Side-chain swaps in a nanobody against a fungal BTB domain protein

The target was a BTB domain-containing protein from Agaricales, and the sequence used may be just one domain of it. The site was a largely hydrophobic helical patch bordered by loops carrying acidic residues, and the binder was a 123-residue nanobody (VHH).

Target sequence: MIIGFKMQPAAAAQYQDGKCKVLLMRRNLDSLTLHCLAWPKMSPVPSTLVYRHPRFFFQDGNVIFMVEGTLFKVHKFFFQRDSPIFNSMFTLPPPNNDGPEGEVEDNPILLEGFKATDFERFLSILYPLNFLNCDLTTADEWTSVLAISSMWDFASLRLLAIDKLSHITAAVDRIVLGKRFDLPHWVTPAYFELCTRGEPLNQDEGEKLGMADVIKIGQIRHQIRYVTNLNRHEDTIVTLVKEMFS

Starting nanobody: QLQLVESGGGLVQAGGSLRLSCTASGFYKGAGWFRQGPGKEREFVASIKSYSGSTNYADSVKGRFTISRDNAKNTLYLQMNSLKSEDTAVYYCAAAVFVIKGLLRREELYHYWGKGTRVTVSS

Co-folded model of the target and the binder:
Amino acid sequence: MIIGFKMQPAAAAQYQDGKCKVLLMRRNLDSLTLHCLAWPKMSPVPSTLVYRHPRFFFQDGNVIFMVEGTLFKVHKFFFQRDSPIFNSMFTLPPPNNDGPEGEVEDNPILLEGFKATDFERFLSILYPLNFLNCDLTTADEWTSVLAISSMWDFASLRLLAIDKLSHITAAVDRIVLGKRFDLPHWVTPAYFELCTRGEPLNQDEGEKLGMADVIKIGQIRHQIRYVTNLNRHEDTIVTLVKEMFS
Amino acid sequence: QLQLVESGGGLVQAGGSLRLSCTASGFYKGAGWFRQGPGKEREFVASIKSYSGSTNYADSVKGRFTISRDNAKNTLYLQMNSLKSEDTAVYYCAAAVFVIKGLLRREELYHYWGKGTRVTVSS
Repeated sequence: MIIGFKMQPAAAAQYQDGKCKVLLMRRNLDSLTLHCLAWPKMSPVPSTLVYRHPRFFFQDGNVIFMVEGTLFKVHKFFFQRDSPIFNSMFTLPPPNNDGPEGEVEDNPILLEGFKATDFERFLSILYPLNFLNCDLTTADEWTSVLAISSMWDFASLRLLAIDKLSHITAAVDRIVLGKRFDLPHWVTPAYFELCTRGEPLNQDEGEKLGMADVIKIGQIRHQIRYVTNLNRHEDTIVTLVKEMFS
Repeated sequence: QLQLVESGGGLVQAGGSLRLSCTASGFYKGAGWFRQGPGKEREFVASIKSYSGSTNYADSVKGRFTISRDNAKNTLYLQMNSLKSEDTAVYYCAAAVFVIKGLLRREELYHYWGKGTRVTVSS
């Protein structure tokens, strides 16, 4: 629980060998409480801890964010260069003369409503562990980057996430993500793929698409396979898809 | 580039009700309504944090106005009841793509703005 900042305690949450290590804040007169499951038996947790991120807390950093109680000390450079929104935000005068937010641990920039894991994934692109292998490999991870880059107008990182996801997502997932992130150049080709492939939709795909899409795909699949005198050239099928799903 | 489009403004008699809508082209973490009356500076009316539903109101509208959100339609609403002549203004929808510390009352905390919709309250 973070009621406010009096002074540091800075705490780091680290995950080593599948174990969680949490710094507990001891209340006066009460026993320590451990809430990081299956760790040493202690009394109930009376408060929430604030942690320094074990990887993204650079000594030479010039901006401090807080996401879900985790502090990230990083560099304004990337945010100012690649996000017009952050560039504008960093030029705002501080409220009340308390000094600019994010310069000290006691007054971080609080990013409410974001998951720390999503922010970690985003930062891992700016601060890769090595240049040979990307930290992120899964669609879920890259979706975190796409979401944050889209919301904060990181145009080049958005394009990177789009490119990465285009190679690792199935057609149904491209439709879902394409609608969610306004990528119409994903949606029509993915519908075309589902309409032209040999295999019908399975139950999981149908649940992701919804009944309206299942029926529409089924109608086009029927037309291109069984309607006589239909020109089945690719352009004709693309037109059917565009008309059905526009 | 988040676009915000307000609608629902118009002429209404004092004591009446009106509901403003604001449709967004993308997602945000916070949203609010501001208004600018004739010869006045633009002032805060209400805000909502989309992730928690937490709301905040200017004292002049508390109890009369309700801010709400329809997540499925990505639409922000301002229900205005018991309208008074001093509520006459151009009403602006605003959105923040991240929310920093505080109550979302300051114009500077909002990153995108609608063009406004006019509300006139007659006696």

Numbering runs sequentially along each chain and follows no antibody scheme. All structures, and all verdicts on whether a swap helped or hurt binding, were computed rather than measured.

In the starting model, nanobody F98 sat among target I85, F86, M89, L111, F114 and W152. Its neighbour V97 lay against target I85, M151 and W152, while nanobody K49, Y51 and V99 made polar contacts with target E112. Each candidate was built from and compared with the baseline, meaning the best design up to that point.

The first candidate, R106→L, ranked lower than the starting design. The arginine had only grazed target P93 and P95, and the leucine variant could not be placed reliably on the target. So light a contact does not explain the drop, though a charged side chain may suit this peripheral spot better than a greasy one. The arginine stayed.

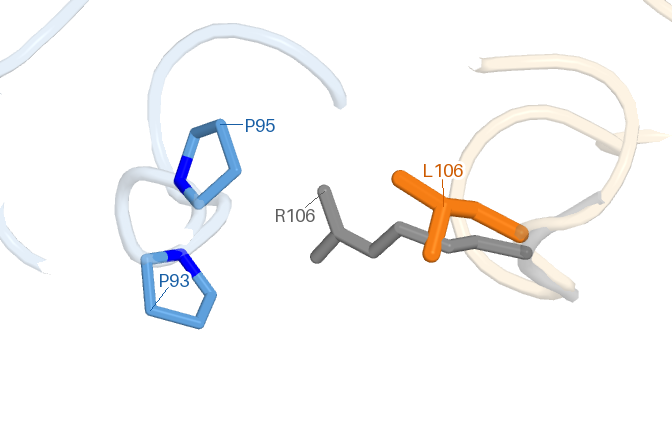
R106→L near target P93 and P95, with the old side chain gray, the new one orange and target residues blue. Throughout, dashed lines are the polar contacts of just the one model drawn; a bond that most other predictions lack is treated as absent in the text.

Swapping V97→P together with G102→S was predicted to improve binding. Proline kept the packing against target I85 and M151 but lost both the packing and the backbone hydrogen bond with W152. Glycine 102 had made no lasting contact, whereas serine hydrogen-bonded to target E101 through both backbone and side chain. Elsewhere, nanobody K101 gained a backbone bond to target E101, nanobody S52 bonded to target E112, and F98 lost touch with target F114. The new polar contacts plausibly outweighed the losses, although this comparison could not separate the two swaps. Both entered the baseline.

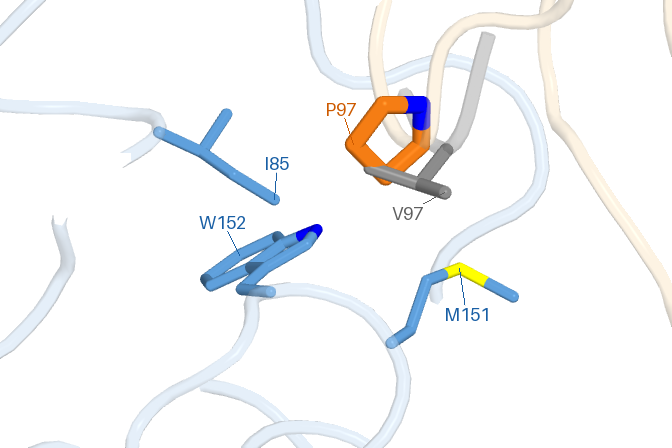
V97→P beside target I85, M151 and W152.

L109→D was expected to reduce affinity sharply. The nanobody's leucine had rested on target M89, and with aspartate no dependable binding mode emerged. A likely reason is the cost of bringing a carboxylate, which prefers water, up to a hydrophobic surface. The swap was dropped.

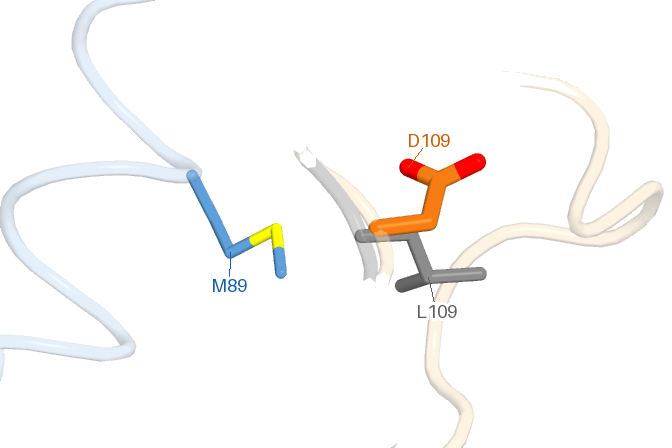
L109→D next to target M89.

The candidate combining I100→Y and S102→W ranked far lower and was set aside. Isoleucine had packed against target M89 and E101, and serine had supplied hydrogen bonds to E101. The variant's position on the target was uncertain. Two large aromatics may have crowded this loop, and the serine hydroxyl was gone, but neither swap can be blamed individually.

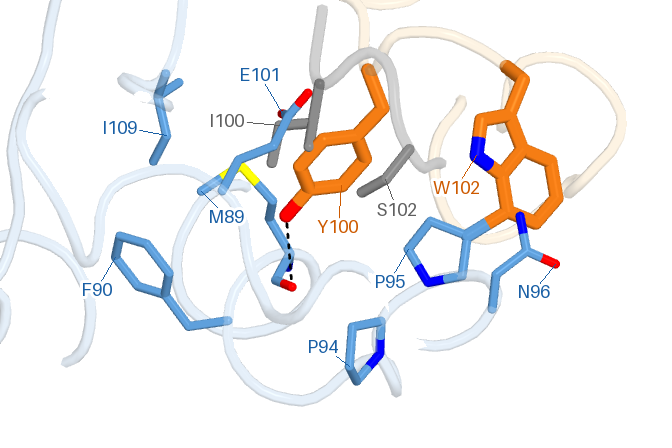
I100→Y and S102→W amid target residues including M89, F90, P95, E101 and I109.

K101→N paired with H111→T was predicted to impair binding severely. In the baseline, nanobody K101 bonded to target E101 through its backbone, and H111 leaned on target I85. The variant gave no trustworthy complex to inspect. Threonine might be too short to cover I85, and asparagine might alter the loop's preferred shape, but both ideas are conjecture. Neither swap was kept.

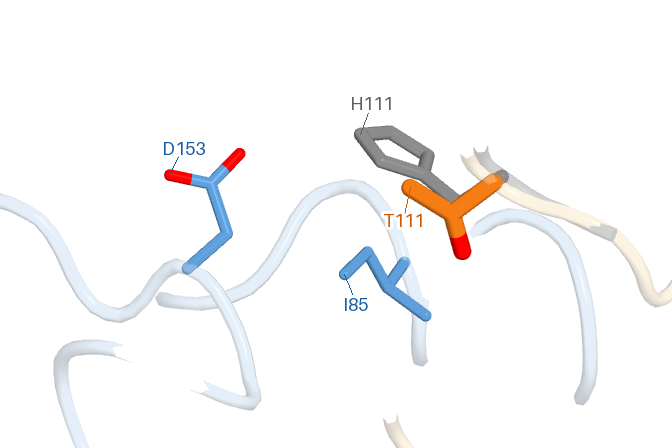
H111→T with target I85 and D153.

On its own, E108→F underperformed badly in silico. The nanobody's glutamate had lain against target L92, so a hydrophobic replacement might look attractive, yet the variant had no convincing docked arrangement. Perhaps this position needs a flexible side chain that can touch leucine with its methylenes while its charged tip stays in water. The baseline was unchanged.

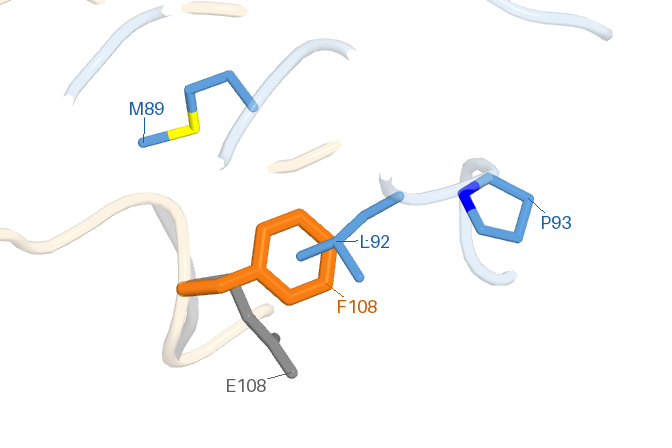
E108→F near target M89, L92 and P93.

Together, K29→H and L109→G were predicted to boost binding. Lysine 29 had hydrogen-bonded to the backbone of target G113 and packed against F114 and M151. Histidine lay against all three, a reasonable fit for a compact ring. Glycine 109 gave up the leucine's contact with target M89. Meanwhile, nanobody F98 regained target F114, and S52 lost its bond to target E112. The credit cannot be divided, but leucine 109 was evidently dispensable here, suggesting that the earlier aspartate suffered more from its charge than from lost packing. This candidate became the baseline.

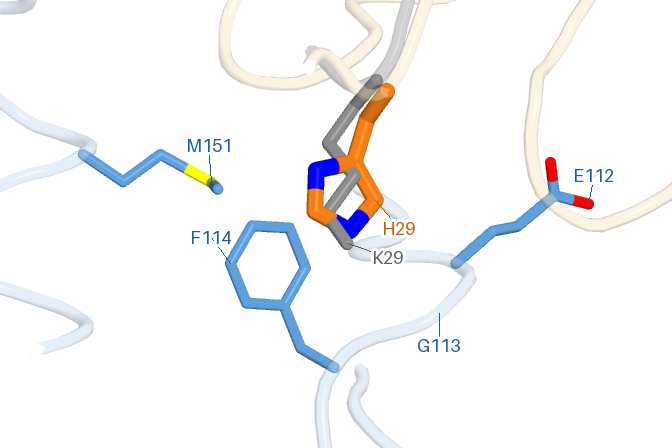
K29→H alongside target E112, G113, F114 and M151.

K101→H with E108→F ranked far below that baseline. The nanobody adopted a different pose, in which histidine packed against target L110 and paired with its backbone, replacing the lysine's bonds to target E101 and N107. Phenylalanine spread across target I85, S88, M89 and L92, where glutamate had touched only L92. A broader local footprint thus did not mean a better interface overall. The result agreed with E108→F alone, leaving the histidine's effect unknown, and both swaps were discarded.

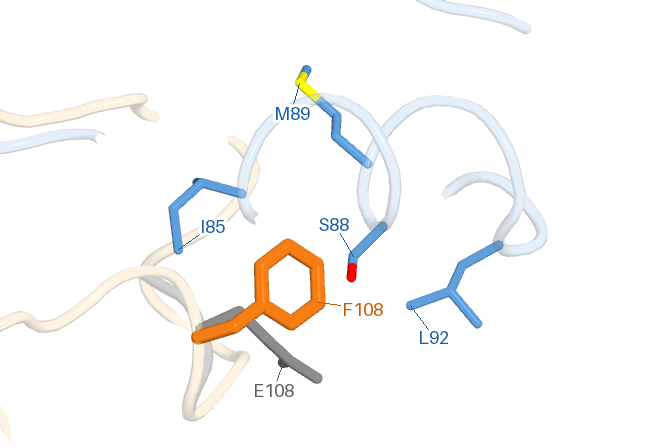
E108→F with target I85, S88, M89 and L92.

The pair S102→A and E108→L was expected to reduce affinity greatly. Again the pose changed. Alanine, lacking a hydroxyl, still touched target E101 but made neither of serine's hydrogen bonds. Leucine 108 contacted target I85, S88 and M89 instead of L92. Losing a polar anchor, drawing a greasy side chain toward the helical patch, or both could have shifted the nanobody. The baseline stood.

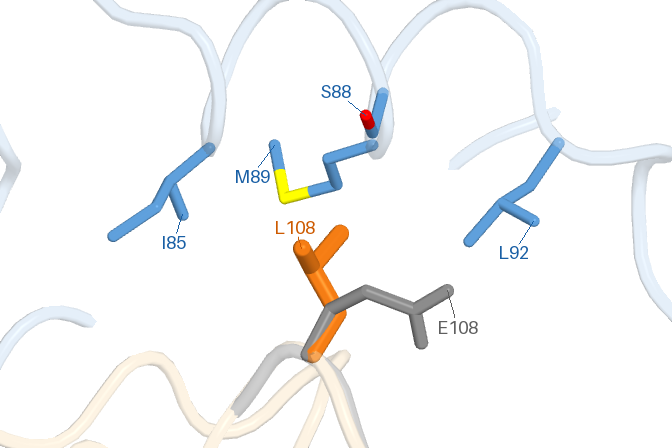
E108→L with target I85, S88, M89 and L92.

P97→V, a return to the starting residue, was predicted to improve binding and was carried forward. Valine retained the contacts with target I85 and M151 and recovered both the packing and the backbone hydrogen bond with W152, while nanobody I100 lost contact with target E101. Proline has no backbone NH to donate and restricts the chain's geometry, which probably explains the preference. It also suggests that G102→S drove the earlier gain despite the accompanying proline.

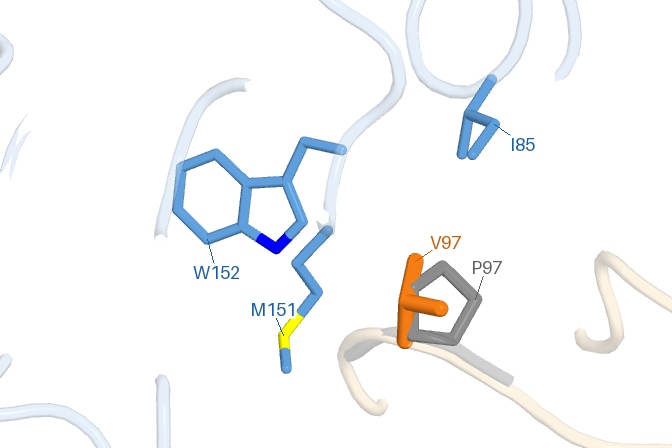
P97→V beside target I85, M151 and W152.

A candidate carrying F27→N and V97→L underperformed by a wide margin in silico and was rejected. Position 27 only brushed target M151 with either residue. Leucine 97 kept target M151 but lost I85 and W152, including the backbone bond, and nanobody F98 slipped off target L111. The contacts point to a poor fit for the longer leucine, although a contribution from F27→N cannot be excluded.

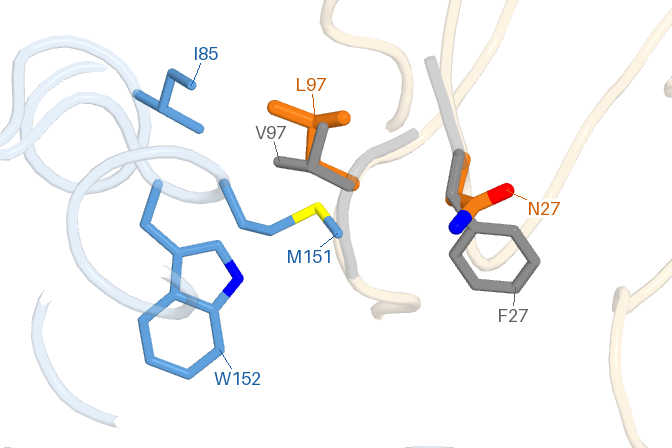
V97→L and F27→N with target I85, M151 and W152.

Combining I100→N with L103→G was predicted to diminish binding drastically. Isoleucine had packed against target M89 and I109, and leucine against target L92. The variant could not be positioned with any certainty. Stripping two hydrophobic side chains from one loop probably left too little to hold it against these nonpolar partners. Both original residues were retained.

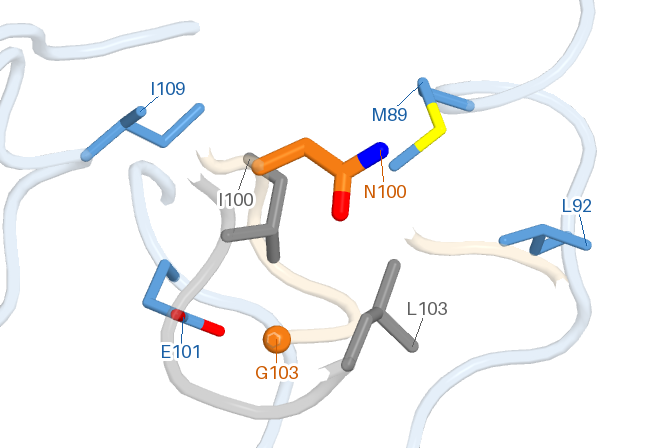
I100→N and L103→G near target M89, L92, E101 and I109.

The single swap K49→G ranked much lower. Lysine had formed a salt bridge with target E112, and glycine made no stable contact. Nanobody V97 and F98 also lost their packing against target W152 and F114, respectively. New contacts from nanobody H29 to the target's G113 backbone and from R106 to target P95 did not compensate. The salt bridge seemed to help seat the hydrophobic core, and K49 stayed.

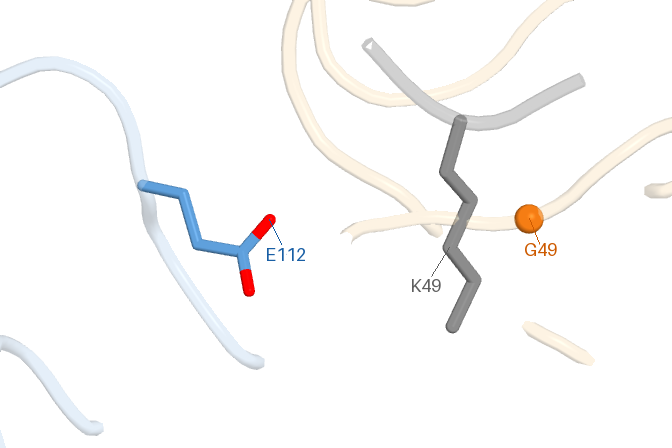
K49→G opposite target E112.

I100→E together with H111→W was predicted to impair binding heavily and was not adopted. Isoleucine had contacted target M89 and I109, and histidine target I85, but no reliable complex was obtained after the swaps. Glutamate would bring negative charge to a greasy spot near target E101, and tryptophan may be too bulky beside I85. Either could account for the result.

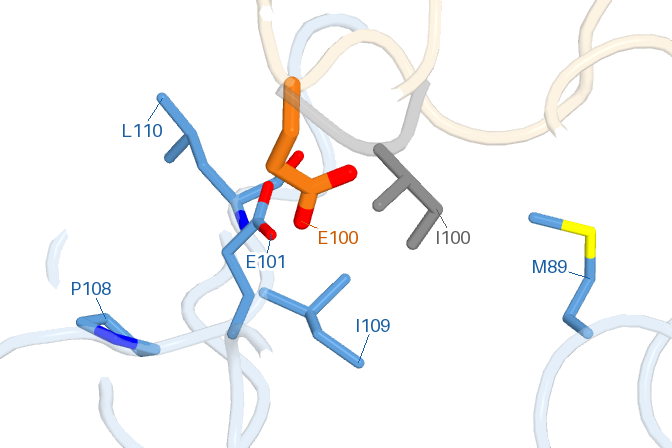
I100→E among target M89, E101, P108, I109 and L110.

The best design overall was the baseline reached with P97→V. It differed from the start by K29→H, G102→S and L109→G, ranked far higher, and had a confidently predicted interface.

Final nanobody: QLQLVESGGGLVQAGGSLRLSCTASGFYHGAGWFRQGPGKEREFVASIKSYSGSTNYADSVKGRFTISRDNAKNTLYLQMNSLKSEDTAVYYCAAAVFVIKSLLRREEGYHYWGKGTRVTVSS

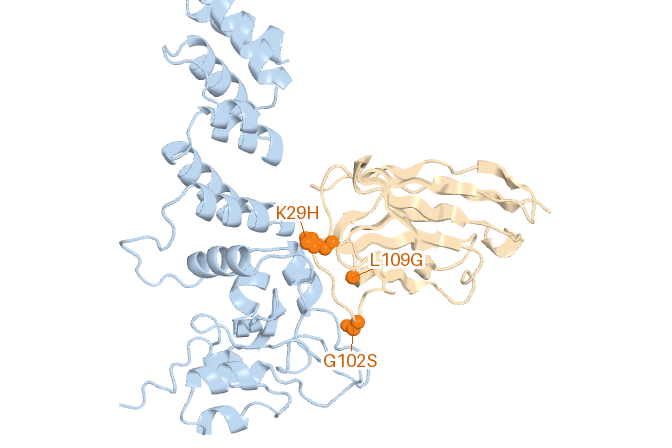
The whole final complex, with the target pale blue, the nanobody pale orange and the side chains that differ from the start as orange spheres.

For this target, the predictions favored a hydrophobic core held by polar anchors. At the centre, the binder's aromatic F98 filled the patch around target F86, M89, F114 and W152, with a compact valine at 97 bonding to W152 through its backbone. Aliphatic I100 and L103 covered target M89, I109 and L92, while binder H111 and Y112 flanked target I85. The anchors were a positive K49 facing target E112 and a small hydroxyl-bearing S102 facing target E101. Histidine at 29, against target G113, F114 and M151, was favored jointly with glycine at 109.

The clearest things to avoid in the binder, each computed as a single swap, were removing K49 or having proline at 97, leucine at 106, phenylalanine at 108 or aspartate at 109. Replacing I100, K101, S102, L103 or H111, or putting asparagine at 27 or leucine at 97 or 108, was also disfavored, but only in paired swaps, so those warnings are less certain.